Biochemist: The site on this HTH cro/C1-type domain-containing protein from Clostridium mixes greasy side chains with charged and polar ones. How does a binder cover the former without stranding the latter? We have a 69-residue minibinder to start from.

Target: MRIRKLRRLNRLSCKELGEIIDISLDSILHLERGVFNPTYTTILKLHNFFGDSIIVDDYSRYVLSDNNIKIKEWRKKNNIKSKDAFKIFNLSERAYWRIERTTHITLRLYKTIEPKLKELGIIS

Starting binder: SPEEDRARALALAIAKILYLRRRERTDDPRVKAQIKKVLKVYRRMIATRKPEDYFDEFDRLSRELRGLL

Predicted starting complex, target first:
Amino acid sequence: MRIRKLRRLNRLSCKELGEIIDISLDSILHLERGVFNPTYTTILKLHNFFGDSIIVDDYSRYVLSDNNIKIKEWRKKNNIKSKDAFKIFNLSERAYWRIERTTHITLRLYKTIEPKLKELGIIS
Amino acid sequence: SPEEDRARALALAIAKILYLRRRERTDDPRVKAQIKKVLKVYRRMIATRKPEDYFDEFDRLSRELRGLL
């Protein structure tokens, strides 16, 4: 458990860590047990406290990146209009517009678009 | 480097919060109110992609708190 190791290195209880980074005790306990994946905001809080050592998976890396900008740059470089781009990603127009504007997306949406992002060379 | 400066400023803010949480609290309502303001800004700061946007406000509120102690 990466979070548990980092917490113990800082000599913090689970309760203390939750108070410091504004995450509930239950959420800290579940994250340390690997019961669920952190949300976008939780990833930001963990990263702001622990730094890059918390980056252990592709979703965390995506959240902390500027890949939304890279998506927009890819579309403009290829002279693709938004109405055609959402079909390439197999997303609704609104979902596509969101991934161009922000990395604030769910893990589920990230997993949906990841293969296409790799195929298009937008991410490795 | 900007990244190192950001990391150092954030580490200092975290140390101040740890100090505040561990310090014996006075019953002075002005001190309590100011601590609430500092913590509120801190919570916004740690939850954002750009914590540096809050550094000046956090530092100002922290200095005001020191002036009450």

Structural biologist: The structures are models, so every effect on binding is a prediction too. At the start, the binder's first helix meets target N48 and F49, its second lies along target I20, I21, D22 and K45, and the following loop reaches toward target V63 through D66.

Biochemist: Would the L10Q+R43W+R49P mutant bind the target less well than the starting design, our first reference?

Structural biologist: Yes, far less well by prediction, with no reliable pose. Binder L10 rested against target N48, and R43 formed a salt bridge with target D22. Binder R49 paired with target D66 and hydrogen-bonded to T103 and the backbone of V63 and S65. Proline cannot supply those bonds, though any of the three mutations could be responsible.

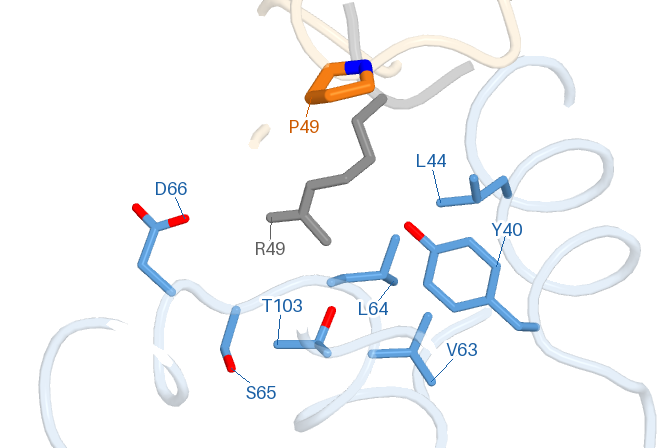
R49P overlaid on the earlier pose near target V63, S65, D66 and T103, with the old side chain gray, the new one orange and target residues blue. These views use one predicted model apiece and draw its polar contacts as dashes; only those that persist from model to model count as bonds in the text.

Biochemist: Say what Y42F does to the interaction with the target.

Structural biologist: It is predicted to tighten it greatly, and this mutant becomes the reference. Binder Y42, in the second helix, touched target I20 and hydrogen-bonded to its backbone. Phenylalanine gives up that bond but contacts both I20 and F49. Binder I17 also reaches I20, and I46 gains a backbone bond to target K45. I infer that a purely nonpolar ring settles better into this greasy patch.

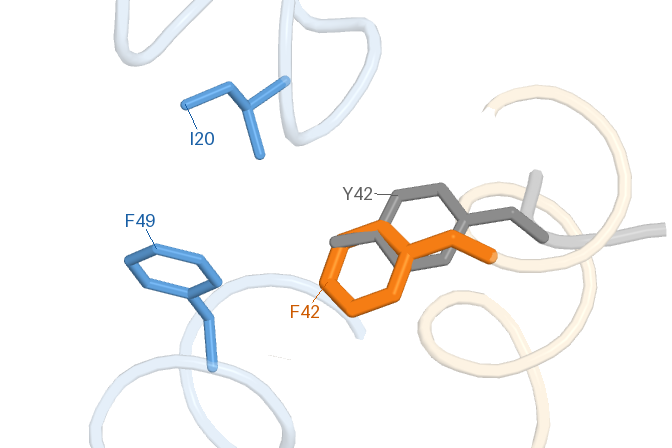
Y42F beside target I20 and F49.

Biochemist: Is K16A+I46L+T48S favourable or unfavourable for binding?

Structural biologist: Strongly unfavourable in the prediction, which finds no dependable complex. Binder K16 had no stable contact, I46 sat against target I21, K45 and N48, and T48 made a backbone hydrogen bond with N48. The changes at 46 and 48 are conservative, and the contacts don't reveal the cause.

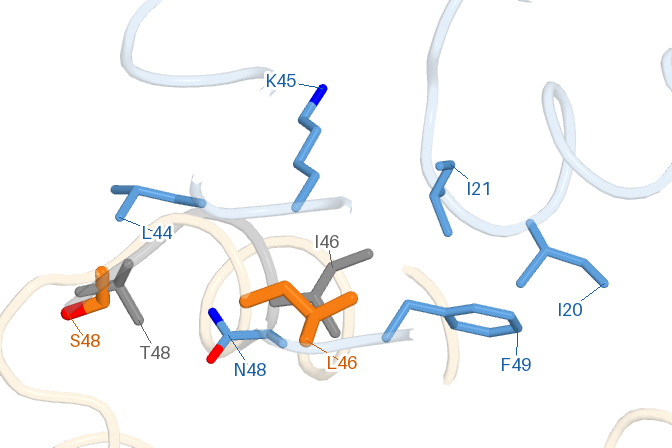
I46L and T48S overlaid on the earlier pose near target I21, K45 and N48.

Biochemist: Would I17L+R43H+R49H bind less well than the reference?

Structural biologist: Yes, the expected binding is much weaker, and the placement is uncertain. Binder I17 touched target I20, R43 bonded to the backbone of target E19, and R49 stretched past target Y40 and L44 to its polar partners. Histidine is shorter than arginine and mostly neutral, so it may fall short at either position.

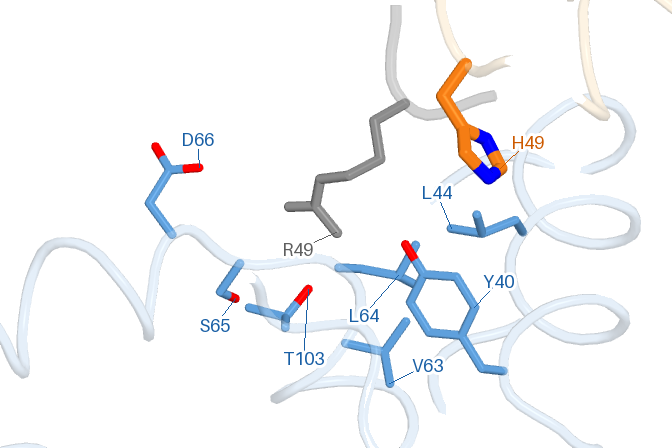
R49H near target Y40, L44, V63, S65 and T103.

Biochemist: What does F42H+A47G+R49K do to the interaction?

Structural biologist: It loosens it severely in the model, leaving no credible pose. Histidine brings polarity to where binder F42 met target I20 and F49. Glycine removes the methyl with which A47 touched target K45, and may weaken the helix. Lysine keeps the charge of R49 but lacks its branched array of hydrogen-bond donors. These possible costs can't be separated.

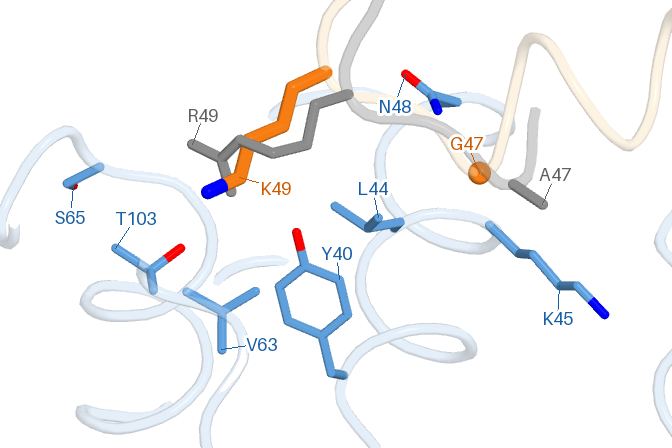
R49K and A47G overlaid on the earlier pose near target K45, V63, S65 and T103.

Biochemist: State whether M45R is favourable or unfavourable.

Structural biologist: Very unfavourable, as computed, with no settled binding mode. Binder M45 only grazed target N48, so lost contacts hardly explain it. Perhaps a charge here disturbs the second helix or the binder's own core.

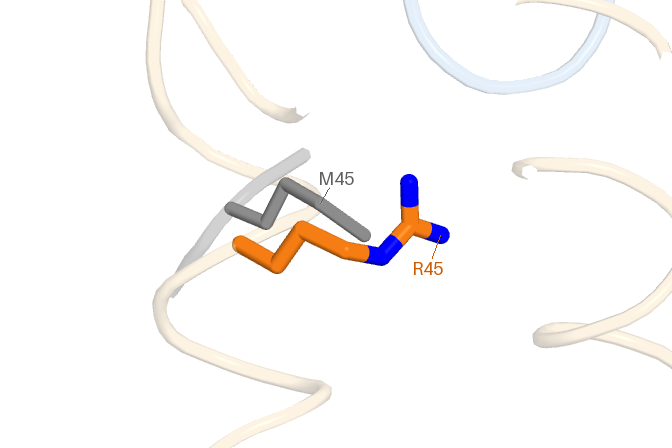
M45R, with no target residue close enough to draw.

Biochemist: Would I14S+F42Q+I46L bind less well?

Structural biologist: Yes, by a wide predicted margin, and it cannot be placed with confidence. Binder I14 and F42 both leaned on target F49, and F42 also covered I20. Making both polar plausibly leaves that patch without a nonpolar partner. The part played by I46L, beside target I21, stays unresolved.

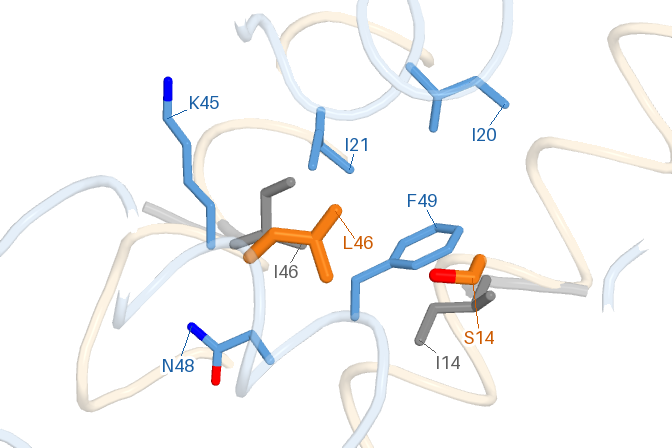
I46L and I14S overlaid on the earlier pose near target I20, I21 and F49.

Biochemist: Say what L10V does to the interaction.

Structural biologist: The prediction is that it loosens, so the reference stays. Binder L10 lay against target N48, which the shorter valine only brushes. Reach probably matters, and valine is also a poorer helix former.

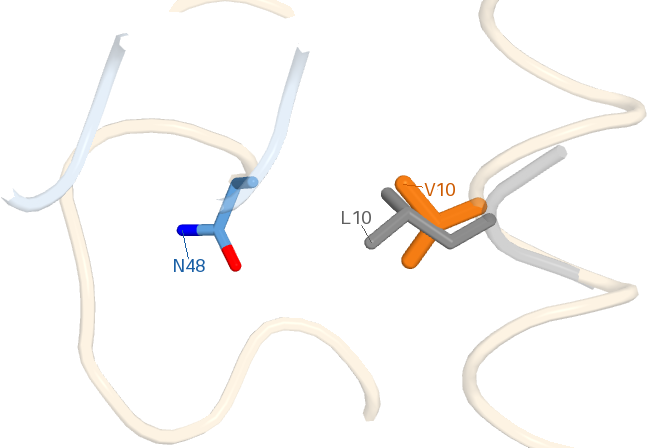
L10V beside target N48.

Biochemist: Is A11R+I14A+I46L favourable or unfavourable?

Structural biologist: Favourable by prediction, and all three mutations join Y42F in the new reference. Binder A11 had no lasting contact, whereas arginine lies against target F49 and hydrogen-bonds to N10 and the backbone of F49 and F50. A14 touches target I20 as well as F49, and L46 adds both to its contacts. Binder E4 reaches target G51 and D52, while I17 loses target I20 and L18 loses target L12. The smaller residue at 14 may let the helix sit closer, but no single mutation can take the credit.

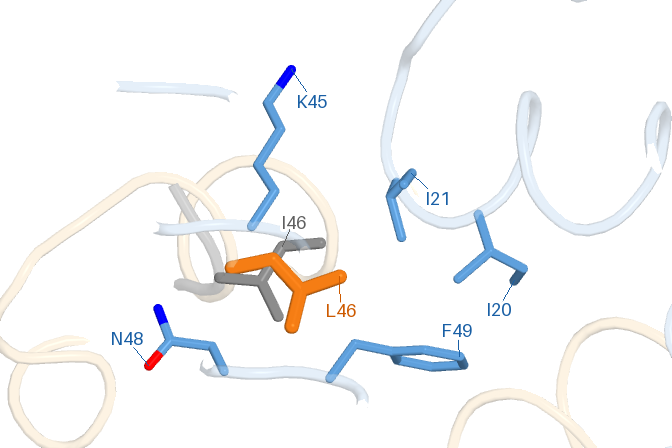
I46L among target I20, I21, K45, N48 and F49.

Biochemist: Would R22H+M45L+R49Y bind less well than this reference?

Structural biologist: Yes, much less well in the model, and no pose is trustworthy. Binder R22 and R49 formed salt bridges with target E16 and D66 respectively, while M45 skimmed target N48. Tyrosine can replace neither the charge nor the multiple donors of R49, a plausible cause, though not an isolated one.

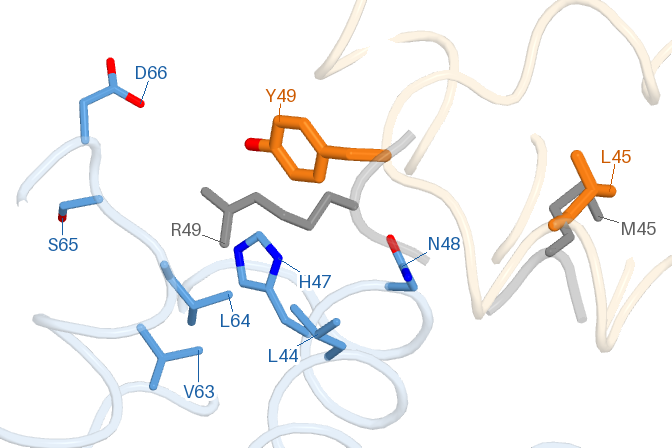
R49Y and M45L near target L44, N48, V63, S65 and D66.

Biochemist: What does L10S do to the interaction?

Structural biologist: It is expected to loosen it sharply. In this reference binder L10 only lightly meets target N48 and F49. Serine holds neither, and binder L46 loses target I20. Taken with valine, this suggests that leucine's bulk supports the surrounding interface more than its own contacts imply.

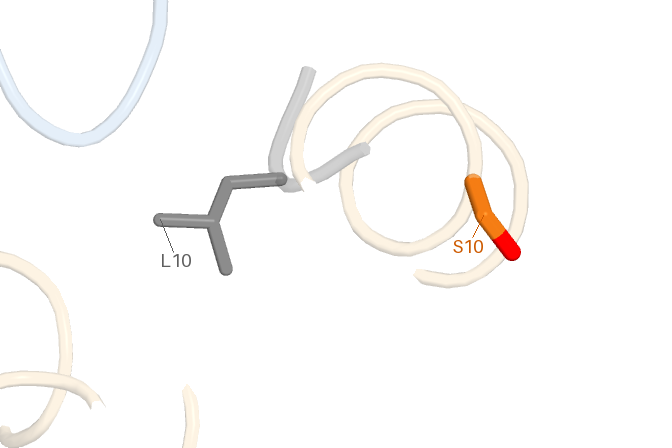
L10S, with the old binder overlaid on the new pose and no target residue close enough to draw.

Biochemist: State whether R11A+L46A+T48S is favourable or unfavourable.

Structural biologist: Heavily unfavourable, as modelled, without a convincing complex. Alanine cannot make the hydrogen bonds of binder R11, nor fill the space L46 occupied among target I20, I21, K45, N48 and F49. Either loss might suffice. Serine could in principle keep the backbone bond from T48 to target N48.

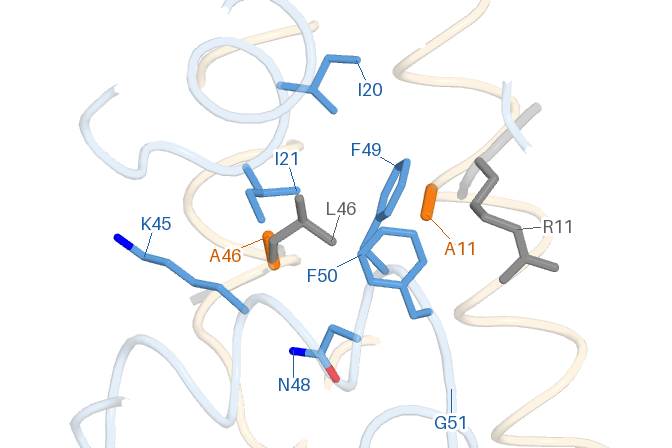
L46A and R11A near target I20, I21, N48, F49 and F50.

Biochemist: Would R11D bind less well?

Structural biologist: Yes, predicted binding falls steeply, and no firm pose emerges. Binder R11 offered hydrogen bonds to target N10 and the backbone of F49 and F50. Aspartate is short, has no side-chain donor and would probably face carbonyl oxygens with a negative charge. The position seems to suit a long, positive donor.

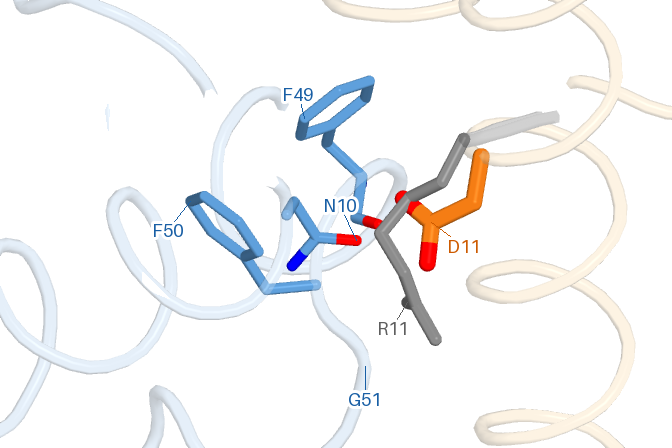
R11D overlaid on the earlier pose near target N10, F49, F50 and G51.

Biochemist: Say what R21N+L39T+L46Y does to the interaction.

Structural biologist: It loosens it drastically in the prediction, with the docking left uncertain. Binder R21 formed a salt bridge with target E19, and L39 and L46 both touched target I20. Asparagine drops the charge, threonine shrinks the nonpolar surface, and tyrosine may crowd the space that leucine fitted. Any of these could contribute.

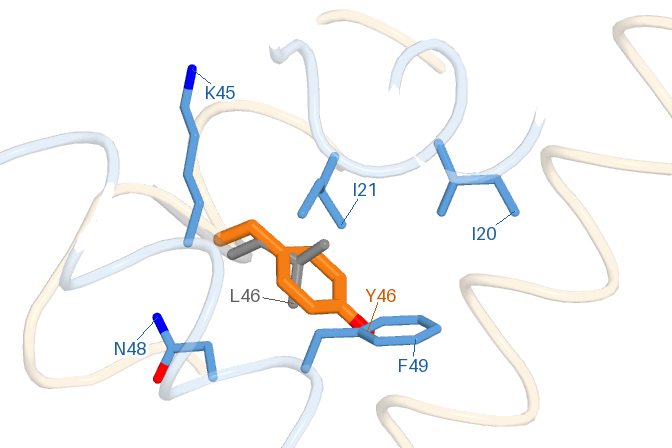
L46Y among target I20, I21, K45, N48 and F49.

Biochemist: Is A14F favourable or unfavourable?

Structural biologist: Markedly unfavourable, the model says. Binder A14 nestled against target I20 and F49. Phenylalanine keeps F49 but trades I20 for N10 and L12, and binder E4 loses target G51 and D52. The ring probably props the first helix away, despite making new contacts.

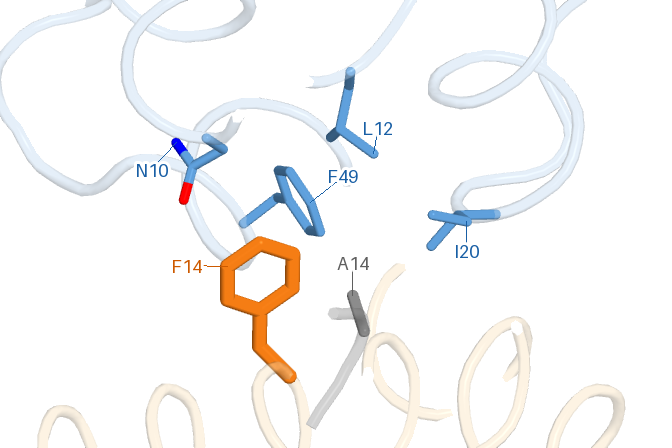
A14F near target N10, L12, I20 and F49.

Biochemist: Would F42Y bind less well than the reference?

Structural biologist: Yes, far less well by prediction. Tyrosine regains its hydrogen bond to the backbone of target I20 but loses F49. Binder E4 lets go of target G51 and D52, and new contacts from R21 to target E19 and D22 don't compensate. Phenylalanine is thus preferred in both backgrounds, presumably because accommodating the hydroxyl shifts the fit.

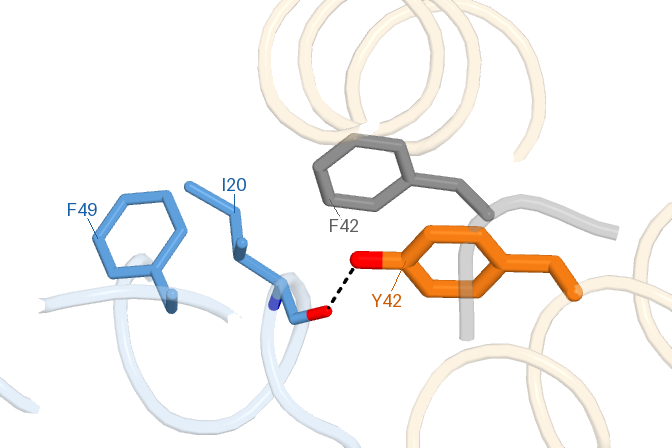
F42Y beside target I20 and F49.

Biochemist: What does K36E do to the interaction?

Structural biologist: Nothing notable; it is predicted to hold, and the reference is unchanged. Neither residue at binder position 36 keeps a target contact. Binder E4 does lose target G51, R11 its bond to F50, and F42 its contact with F49, which cautions against explaining an outcome by any one of those.

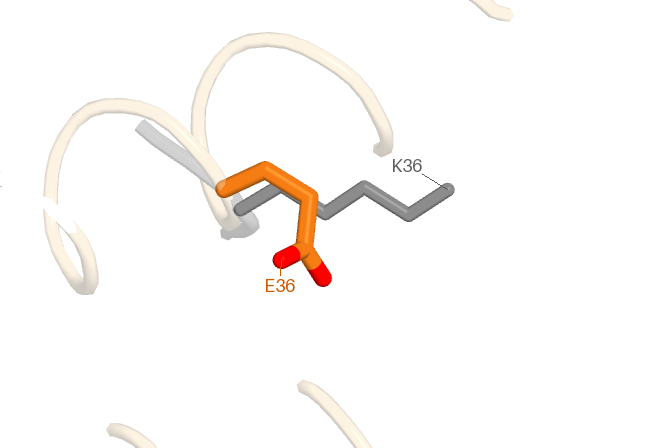
K36E, with no target residue close enough to draw.

Biochemist: State whether L39M is favourable or unfavourable.

Structural biologist: Neither; it looks neutral in the model and isn't kept. Binder L39 rested on target I20, while methionine just brushes E19 and I20. This contact seems to tolerate a similarly sized nonpolar replacement.

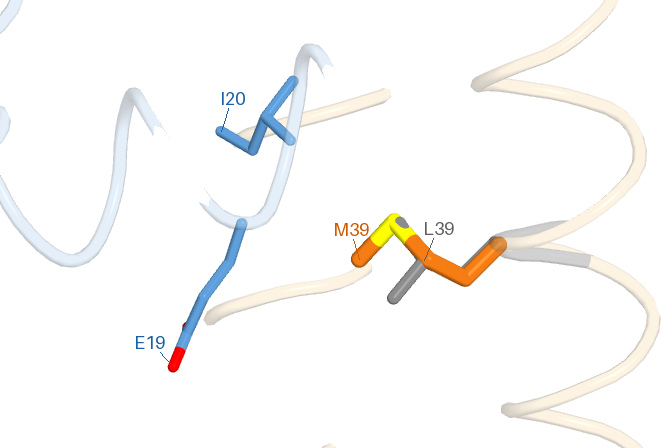
L39M near target E19 and I20.

Biochemist: Would R22K bind less well?

Structural biologist: No, about as well by prediction, so the reference stands. Binder R22 formed a salt bridge with target E16, and lysine has no persistent partner. That pair probably adds little, as is common for exposed salt bridges.

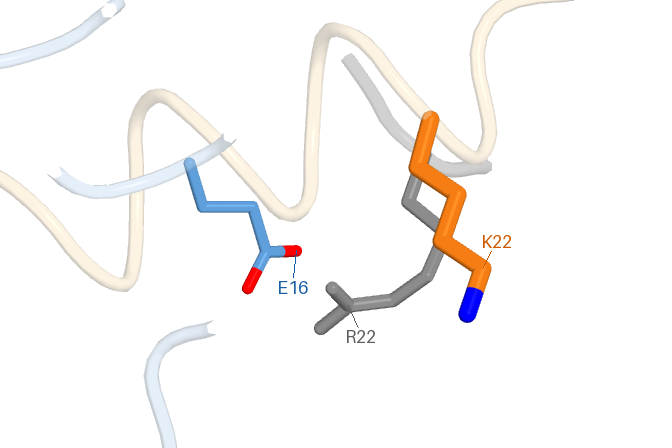
R22K near target E16.

Biochemist: Which design comes out best overall?

Structural biologist: The one carrying A11R+I14A+Y42F+I46L. It is predicted to bind far better than the start, with a confidently modelled interface.

Final binder: SPEEDRARALRLAAAKILYLRRRERTDDPRVKAQIKKVLKVFRRMLATRKPEDYFDEFDRLSRELRGLL

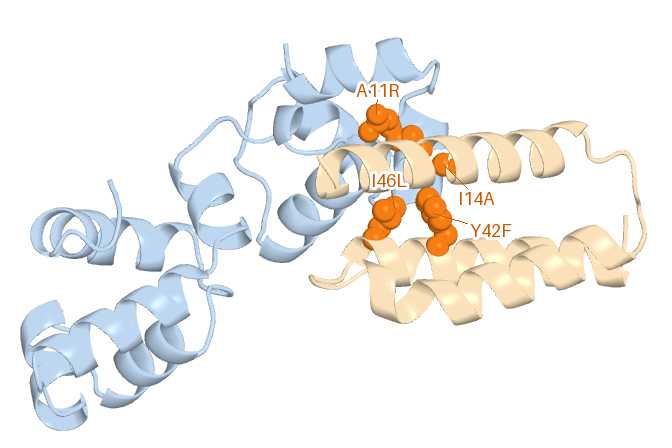
The whole final complex, with the target pale blue, the binder pale orange and side chains that differ from the start as orange spheres.

Biochemist: So what does this target want from a binder?

Structural biologist: The predictions favour close, nonpolar cover for target I20 and F49: phenylalanine at binder position 42, with alanine at 14 and leucine at 46, though those two were only gained as part of a group. They also favour leucine at 10, near target N48.

Around that core they favour long hydrogen-bond donors. Binder R11 serves target N10 and the backbone of F49 and F50. Binder R49 serves target Y40, V63, S65, D66 and T103; every mutant replacing it fared badly, but always with other mutations present.

The things to avoid are a hydroxyl on the ring at binder position 42, a bulky aromatic at 14, a smaller residue at 10, aspartate at 11 and arginine at 45. There appears to be more freedom at 22, 36 and 39, where the single mutations leave predicted binding about the same.